# Editing a minibinder against an SMI1/KNR4 family protein

Target, an SMI1/KNR4 family protein from Actinomycetes: MDRLIAAASPPLSDADPTFDVPGADGLSALLARKNGFYAFESALHVYPAAPVGVPGRSLAEWNAPDLWKAAYGELAPVGICFAEDIFGGQFVLAVDGTVDRFDHETGRQTRAATSVAEWVALVLADYNYQTGYSAGHEWQIAHGALRVGHRLTARIPFVVGGEFAAGNLVEVDAAAAMNYWGGFARRVAGVPDGAELSWDVSVVDTLTSPRTVSG

Starting binder: MTETDTYTFRVSRSNGQDLEVIVERNDDYIEYRFRPADDPDSKPLYTVEVSFGGPPRLRIRGSDDSLSESDALSMIKKLRFNRRDDDKDIEVVD

Predicted complex (target, then binder):
């Protein structure tokens, strides 16, 4: 845990973390040390336990049922999404204190760690895969620092051969990205065996807000 | 005629099954075929095909076996990511 905290940004909120849900002891311990943060050049985002209106959203805002989870329908993650990789993949706290990974493209939820402490060790040991660091680094070299509350969204989904490369990535508001992926995940899950699904790669470009030109 | 590149990955599933994933790609398509590693001549458990000869099109074909669509797609993502595990930037695999 100390190594992750040392590699992290300043805390995203100075509020005292207040967190009273089943299985939350490990997450509460993490947020007590640093209440929300970015790490690995924005590739990892941990949501703060904070009042509504925190830049990049609070933990409670992020988990509101109608923000993006409704777009996934029955594929929506079960638990508290407390952190995310550069692409919008979620880390989910279960009621028993275990941590799952939620694949934003497919809605698949699988065990990643038996506790938040073990999740921290996993991320430190395998940060490039767990956060998407190298793709995030490449994109930010080409385009500048990622905006707060934004993630990198693939034009061609990775699960269908999209490249982990800056040319395939668009900066999108995190909630807008998840609403888009919920639609994709449900379409893929609903495709009959052998049927063809067409996907318009230009849709993602319509989701980004223009970056303000500093001229 | 564009030549097709073919290459293979081994995947160990958490249920103990070992798979061989055969990738075929050229300018027109990329195809992933999932087979049991101990029976490489078997009918694929799952096939994911992306065609580029117009608007991108996805076709997914499965079998009655235990390999689900979401499992197959997650393996593709991991396989592609792992092919860039040297200390370089993300590369396209030839």
């Amino acid at each position: 845990m100390d190594r992750l905290i040392a590699a992290a940004s300043p805390p995203l909120s100075d509020a005292d973390p207040t967190f009273d849900v089943p299985g939350a002891d490990g997450l509460s311990a993490l947020l007590a040390r640093k209440n929300g943060f970015y790490a690995f050049e924005s590739a990892l985002h941990v949501y703060p336990a904070a009042p509504v209106g925190v830049p990049g959203r609070s933990l409670a805002e992020w988990n509101a049922p109608d923000l993006w989870k409704a777009a996934y329908g029955e594929l929506a993650p079960v638990g508290i999404c407390f952190a995310e990789d550069i692409f919008g993949g979620q880390f989910v706290l279960a009621v028993d204190g275990t941590v799952d990974r939620f694949d934003h493209e497919t809605g698949r939820q699988t065990r990643a760690a038996t506790s938040v402490a073990e999740w921290v060790a996993l991320v430190l040991a395998d940060y490039n895969y767990q956060t998407g660091y190298s793709a995030g680094h490449e994109w930010q070299i080409a385009h500048g620092a990622l905006r707060v509350g934004h993630r990198l969204t693939a034009r061609i989904p990775f699960v269908v051969g999209g490249e982990f490369a800056a040319g395939n990535l668009v900066e999108v508001d995190a909630a807008a990205a998840m609403n888009y992926w919920g639609g994709f995940a449900r379409r893929v899950a609903g495709v009959p065996d052998g049927a063809e699904l067409s996907w318009d790669v230009s849709v993602v470009d319509t989701l980004t807000s223009p970056r303000t030109v500093s001229g | 005629m564009t030549e097709t590149d073919t290459y293979t990955f081994r995947v160990s599933r958490s249920n103990g099954q070992d798979l061989e994933v055969i990738v075929e790609r050229n300018d027109d398509y990329i195809e992933y075929r999932f087979r049991p590693a101990d029976d490489p001549d078997s009918k694929p458990l799952y096939t994911v095909e992306v065609s580029f000869g117009g608007p991108p099109r996805l076709r997914i074909r499965g079998s009655d076996d235990s390999l689900s669509e979401s499992d197959a797609l997650s393996m593709i993502k991991k396989l592609r990511f792992n092919r860039r595990d040297d200390d370089k930037d993300i590369e396209v695999v030839d």

Nothing here is measured: every structure and outcome is a computed prediction.

## Variant 1: R84H

Problem: Does R84H weaken the interaction between binder and target?

Solution: No, the predicted interaction is essentially unaffected. With either arginine or histidine at this loop position, the binder cannot be placed reliably on the target. The starting design remains the template, meaning the best design so far, on which each edit is made.

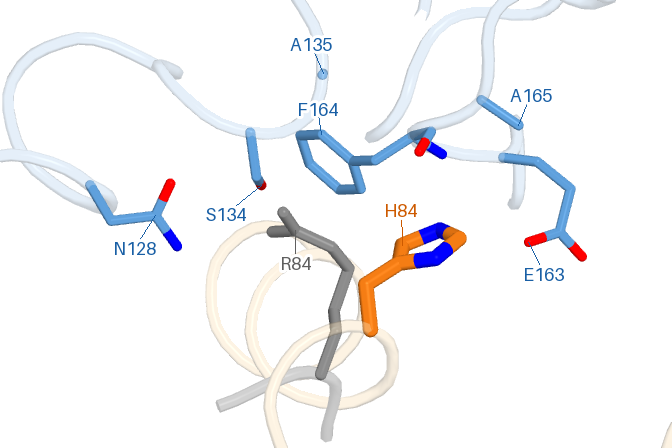
R84H, with the old side chain in gray, the new one in orange, and target residues including Asn128, Glu163 and Phe164 in blue. Each close-up shows one of several predicted models, with close polar atoms joined by dashes; the text counts only contacts that most of the models share.

## Variant 2: K77T

Problem: Is the K77T variant better, worse or a tie?

Solution: Worse, by prediction. Threonine generally suits a helix less well than the binder's Lys77, but neither design has a dependable pose, so contacts cannot explain the drop.

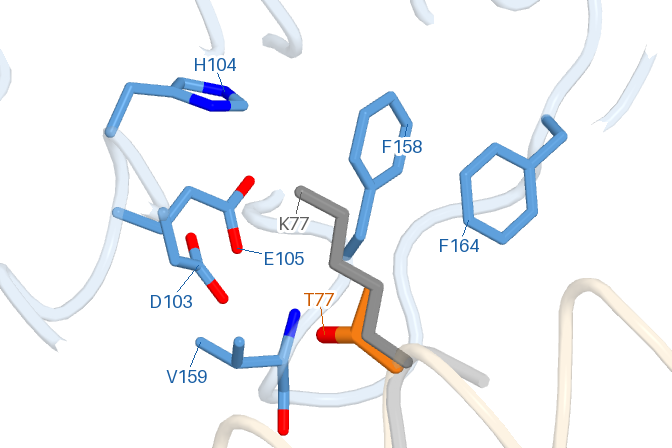
K77T near target Asp103, Phe158, Val159 and Phe164.

## Variant 3: L58Y

Problem: If we swap in L58Y, does the binder hold the target any differently?

Solution: Yes, it is predicted to lose hold. A larger, aromatic side chain enters the binder's fifth strand, but placement is uncertain before and after, leaving the cause open.

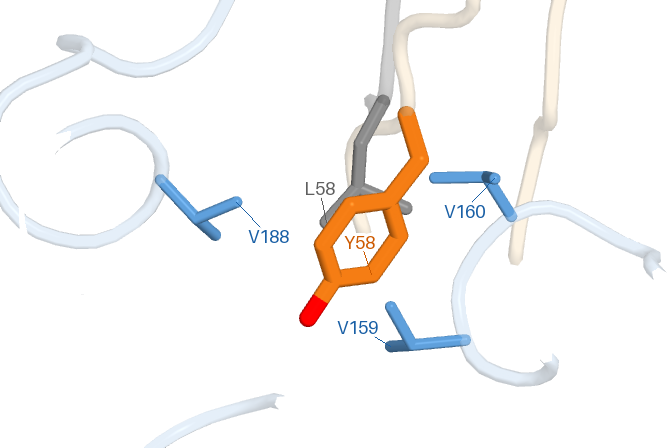
L58Y, with the old binder laid onto the new pose, near target Val159, Val160 and Val188.

## Variant 4: V92D

Problem: Is the V92D variant predicted to bind more strongly?

Solution: No, it appears comparable. Adding a negative charge to the binder's sixth strand leaves the pose unresolved. The template is still the starting design.

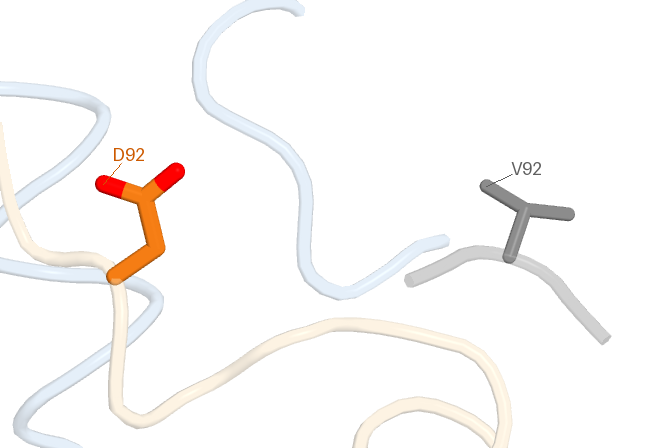
V92D, with the old binder laid onto the new pose and no target residue close enough to draw.

## Variant 5: R57K

Problem: Does R57K weaken the interaction?

Solution: No, the predicted interaction tightens. The binder now takes a definite pose, with Lys57 in its fifth strand lying against target Glu196 and forming a salt bridge. Arginine is also positive, so charge alone does not explain the gain. This variant becomes the template.

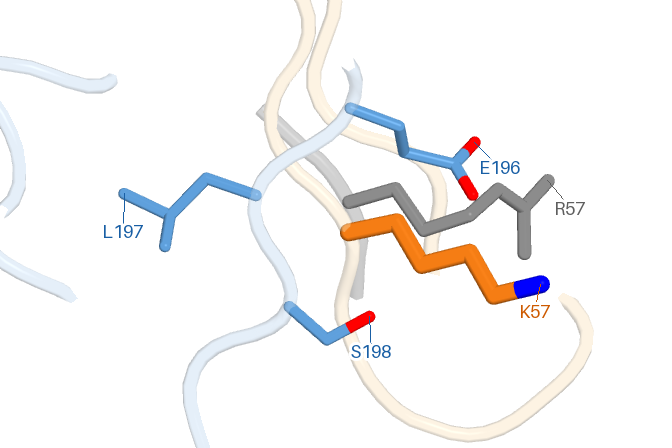
R57K beside target Glu196, Leu197 and Ser198.

## Variant 6: K77R

Problem: Which tag fits K77R: better, worse or tie?

Solution: The prediction says worse. In the template's helix, Lys77 forms a salt bridge with target Asp103 and rests against Phe158, Val159 and Phe164. Arginine keeps the charge, yet the pose becomes uncertain. Its broader tip may fit poorly here.

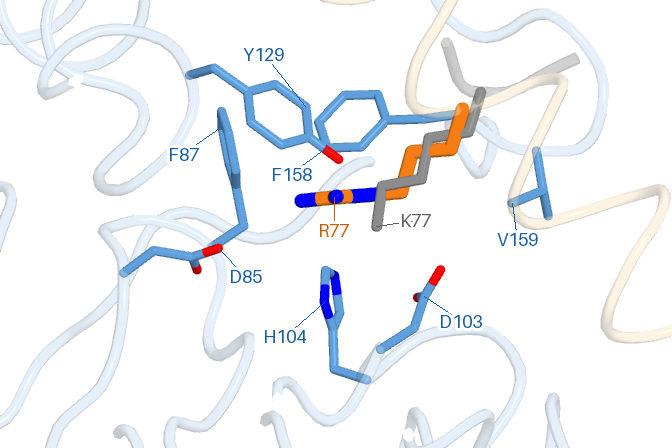
K77R among target residues including Asp103, Phe158 and Val159.

## Variant 7: I60T

Problem: Does swapping in I60T change the binder's hold?

Solution: Yes, the modelled hold loosens. Binder Ile60, in the fifth strand, shares a backbone hydrogen bond with target Gly194. Threonine could make the same bond, so this contact does not explain why the variant lacks a reliable pose. Isoleucine's hydrophobic bulk may help position the strand.

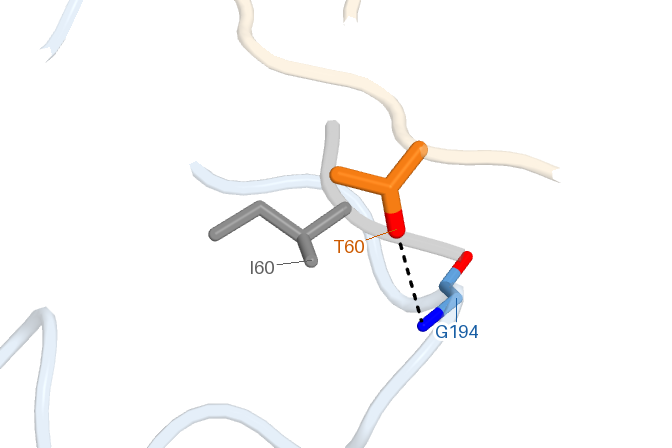
I60T beside target Gly194.

## Variant 8: K77L

Problem: Is the K77L variant expected to bind more strongly?

Solution: No, it is expected to bind more weakly. Leucine could suit the hydrophobic target residues around Lys77, but it cannot pair with Asp103, and no clear pose emerges. Together with threonine and arginine, this suggests that both lysine's charge and its slender shape matter.

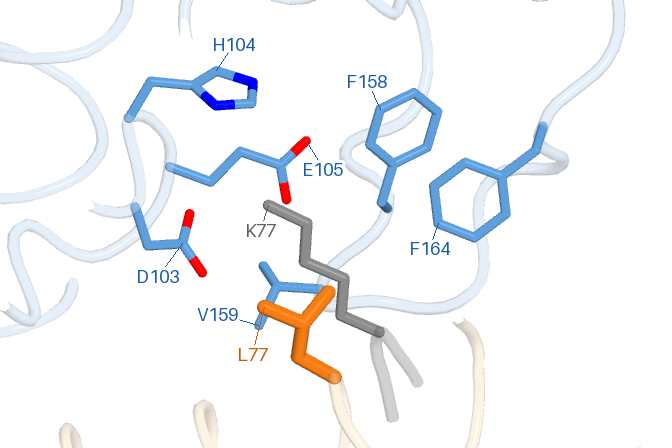
K77L near target Asp103, Phe158, Val159 and Phe164.

## Variant 9: R80Y

Problem: Does R80Y weaken the interaction with the target?

Solution: Yes, the predicted interaction weakens greatly. From the binder's helix, Arg80 donates a hydrogen bond to the backbone of target Gly161, touches Gly161 and Phe164, and forms a salt bridge with Glu163. Tyrosine lacks the charge and the multiple donors, which may be why the pose is no longer defined.

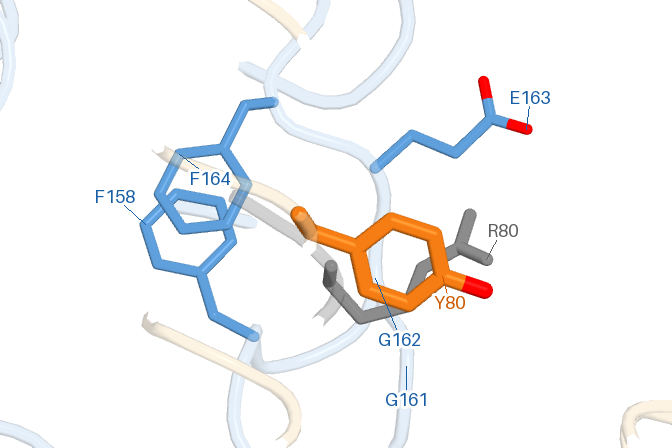
R80Y near target Gly161, Glu163 and Phe164.

## Variant 10: L58T

Problem: Is L58T better, worse or a tie?

Solution: Far worse, as computed. Binder Leu58 sits against target Val160 and Leu197 and pairs with the Leu197 backbone. With threonine, the binder finds no dependable placement. A short, polar side chain probably covers this hydrophobic patch poorly.

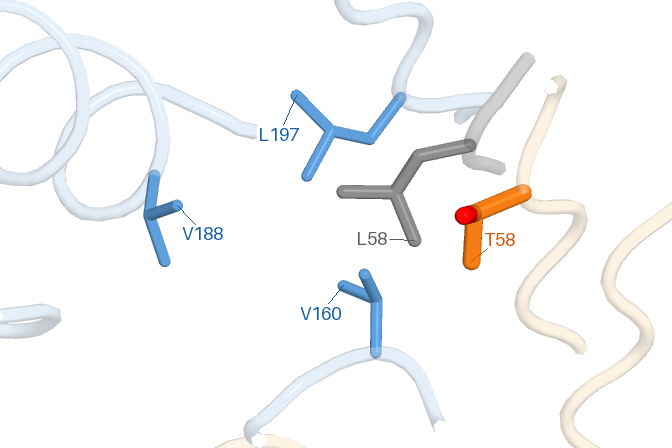
L58T with target Val160, Val188 and Leu197.

## Variant 11: F81Y

Problem: With F81Y swapped in, does the binder hold on any differently?

Solution: Yes, its predicted hold weakens. Phe81, in the binder's helix, nestles against target Asn128, Tyr129 and Phe164. Tyrosine adds only a hydroxyl, yet the pose becomes doubtful. The site may lack room or a hydrogen-bond partner for that group.

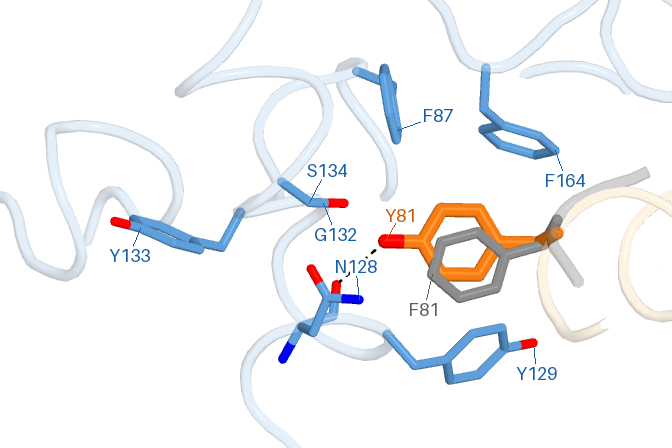
F81Y among target residues including Asn128, Tyr129 and Phe164.

## Variant 12: L58Y

Problem: On the template carrying R57K, is L58Y predicted to strengthen binding?

Solution: No, predicted binding is much weaker. Leucine's contacts with target Val160 and Leu197 give way to an uncertain pose. Tyrosine loses on both templates and threonine loses too, suggesting a need for a medium-sized, nonpolar side chain.

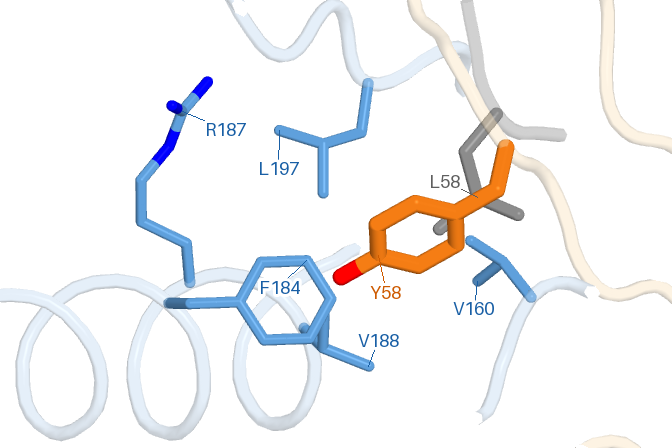
L58Y laid onto the earlier design's pose, near target Val160, Val188 and Leu197.

## Variant 13: L73V

Problem: Does L73V weaken the interaction?

Solution: Yes, it weakens the modelled interaction. Leu73 reaches from the binder's helix to target Val159, whereas the valine variant cannot be placed with confidence. Valine is shorter and less suited to helices, and either property could contribute.

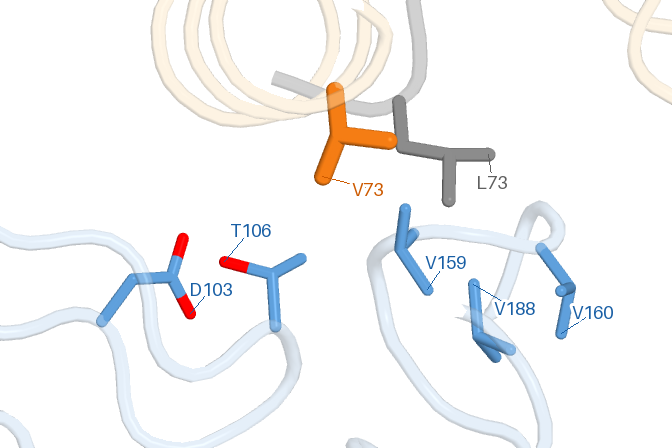
L73V near target Thr106, Val159 and Val160.

## Variant 14: E69K

Problem: How should E69K be tagged: better, worse or tie?

Solution: Far better, by prediction. In the binder's helix, Glu69 only grazes target Val188 and Ala189. Lys69 lies against Val188 and hydrogen-bonds to the backbones of Val188, Ala189 and Val191. A target helix ends here, and its exposed carbonyl oxygens probably favor a positive donor over a carboxylate.

Elsewhere, binder Ile30, Leu58 and Arg59 gain contacts with target Gly161, Val188 and Gly194, respectively, while binder Tyr32 and Ile76 lose theirs with Gly161 and Val160. R57K/E69K becomes the template.

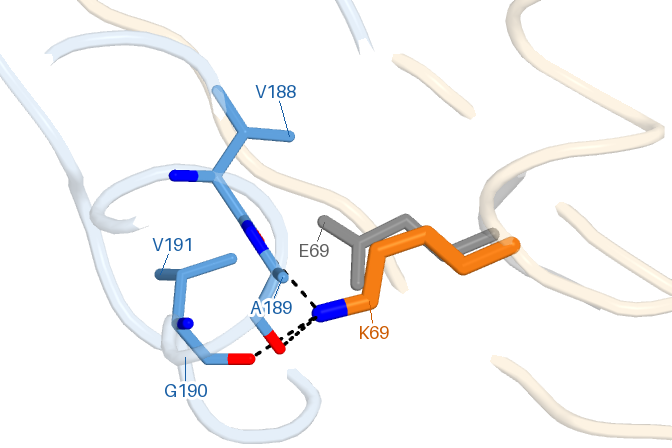
E69K beside target Val188, Ala189, Gly190 and Val191.

## Variant 15: L73F

Problem: If we swap in L73F, does the hold change?

Solution: Not really; the predicted hold is about the same. Phenylalanine keeps leucine's contacts in this template, target Thr106 and Val159, and adds Val188. Binder Arg80 gains packing against target Glu163, while binder Ser70 parts from target Arg108. The extra bulk seems tolerated without benefit, and the template keeps Leu73.

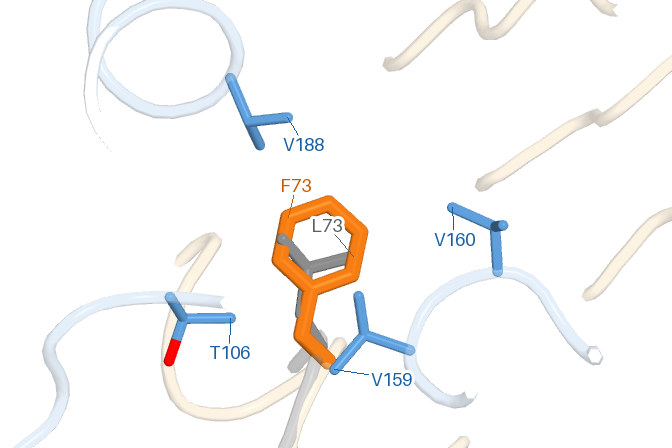
L73F with target Thr106, Val159, Val160 and Val188.

## Variant 16: P56L

Problem: Is the P56L variant predicted to bind more strongly?

Solution: Yes, predicted binding is stronger. Pro56, in the binder's fifth strand, touches target Trp199 and Val201 and shares a backbone hydrogen bond with Trp199. Leucine keeps these and also reaches Pro157 and Val160, plausibly burying more hydrophobic surface.

Binder Ile76 regains target Val160, although Lys57 loses its salt bridge to Glu196 and Leu58 its packing against Val188 and Leu197. The edit is kept.

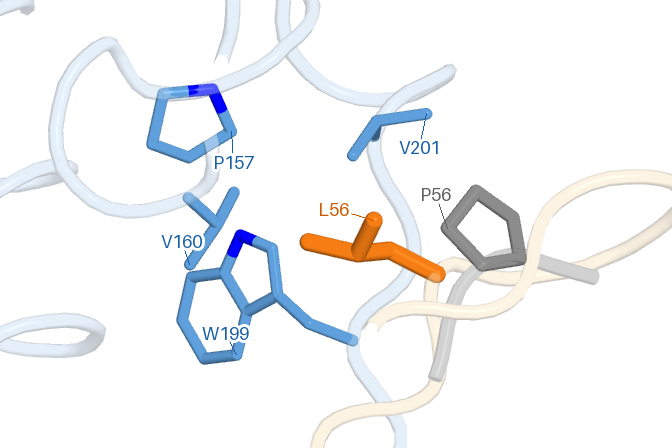
P56L with target Pro157, Val160, Trp199 and Val201.

## P56L/R57K/E69K

The best design overall carries P56L/R57K/E69K. It is predicted to bind far better than the starting design, with a confidently modelled interface.

Final binder: MTETDTYTFRVSRSNGQDLEVIVERNDDYIEYRFRPADDPDSKPLYTVEVSFGGPLKLRIRGSDDSLSKSDALSMIKKLRFNRRDDDKDIEVVD

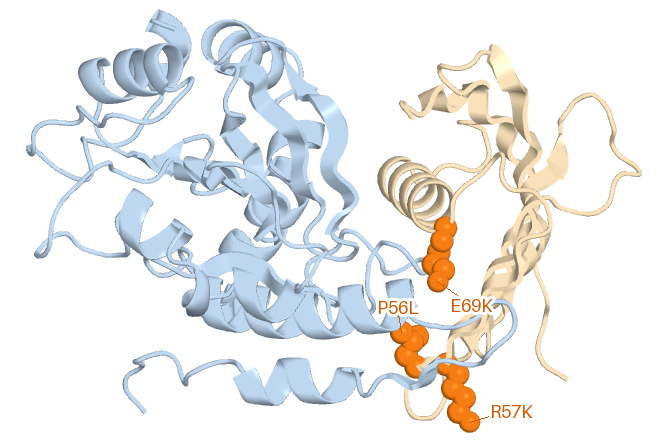
The final complex, with the target pale blue, the binder pale orange and the P56L/R57K/E69K side chains as orange spheres.

## What this target wants from a binder

The predictions favor a binder that engages with a strand and a helix. Along the strand, binder positions 56, 58 and 60 pair with the backbones of target Trp199, Leu197 and Gly194. Leucine is favored at 56 and 58, against the hydrophobic surface around target Val160, and isoleucine at 60. Lysine is preferred to arginine at 57, though binder Arg59 supplies the final salt bridge to target Glu196.

On the helix, the predictions favor well-placed positive side chains: Lys69 for the target backbone around Val188, Lys77 for target Asp103, and Arg80 for target Gly161 and Glu163. Leucine or phenylalanine at 73 covers target Val159, and Phe81 meets target Tyr129 and Phe164.

The predictions argue most strongly against threonine or tyrosine at 58, tyrosine at 80 and glutamate at 69. They also disfavor threonine at 60 and threonine or leucine at 77. Even conservative edits deserve caution, since K77R, F81Y and L73V each weaken predicted binding.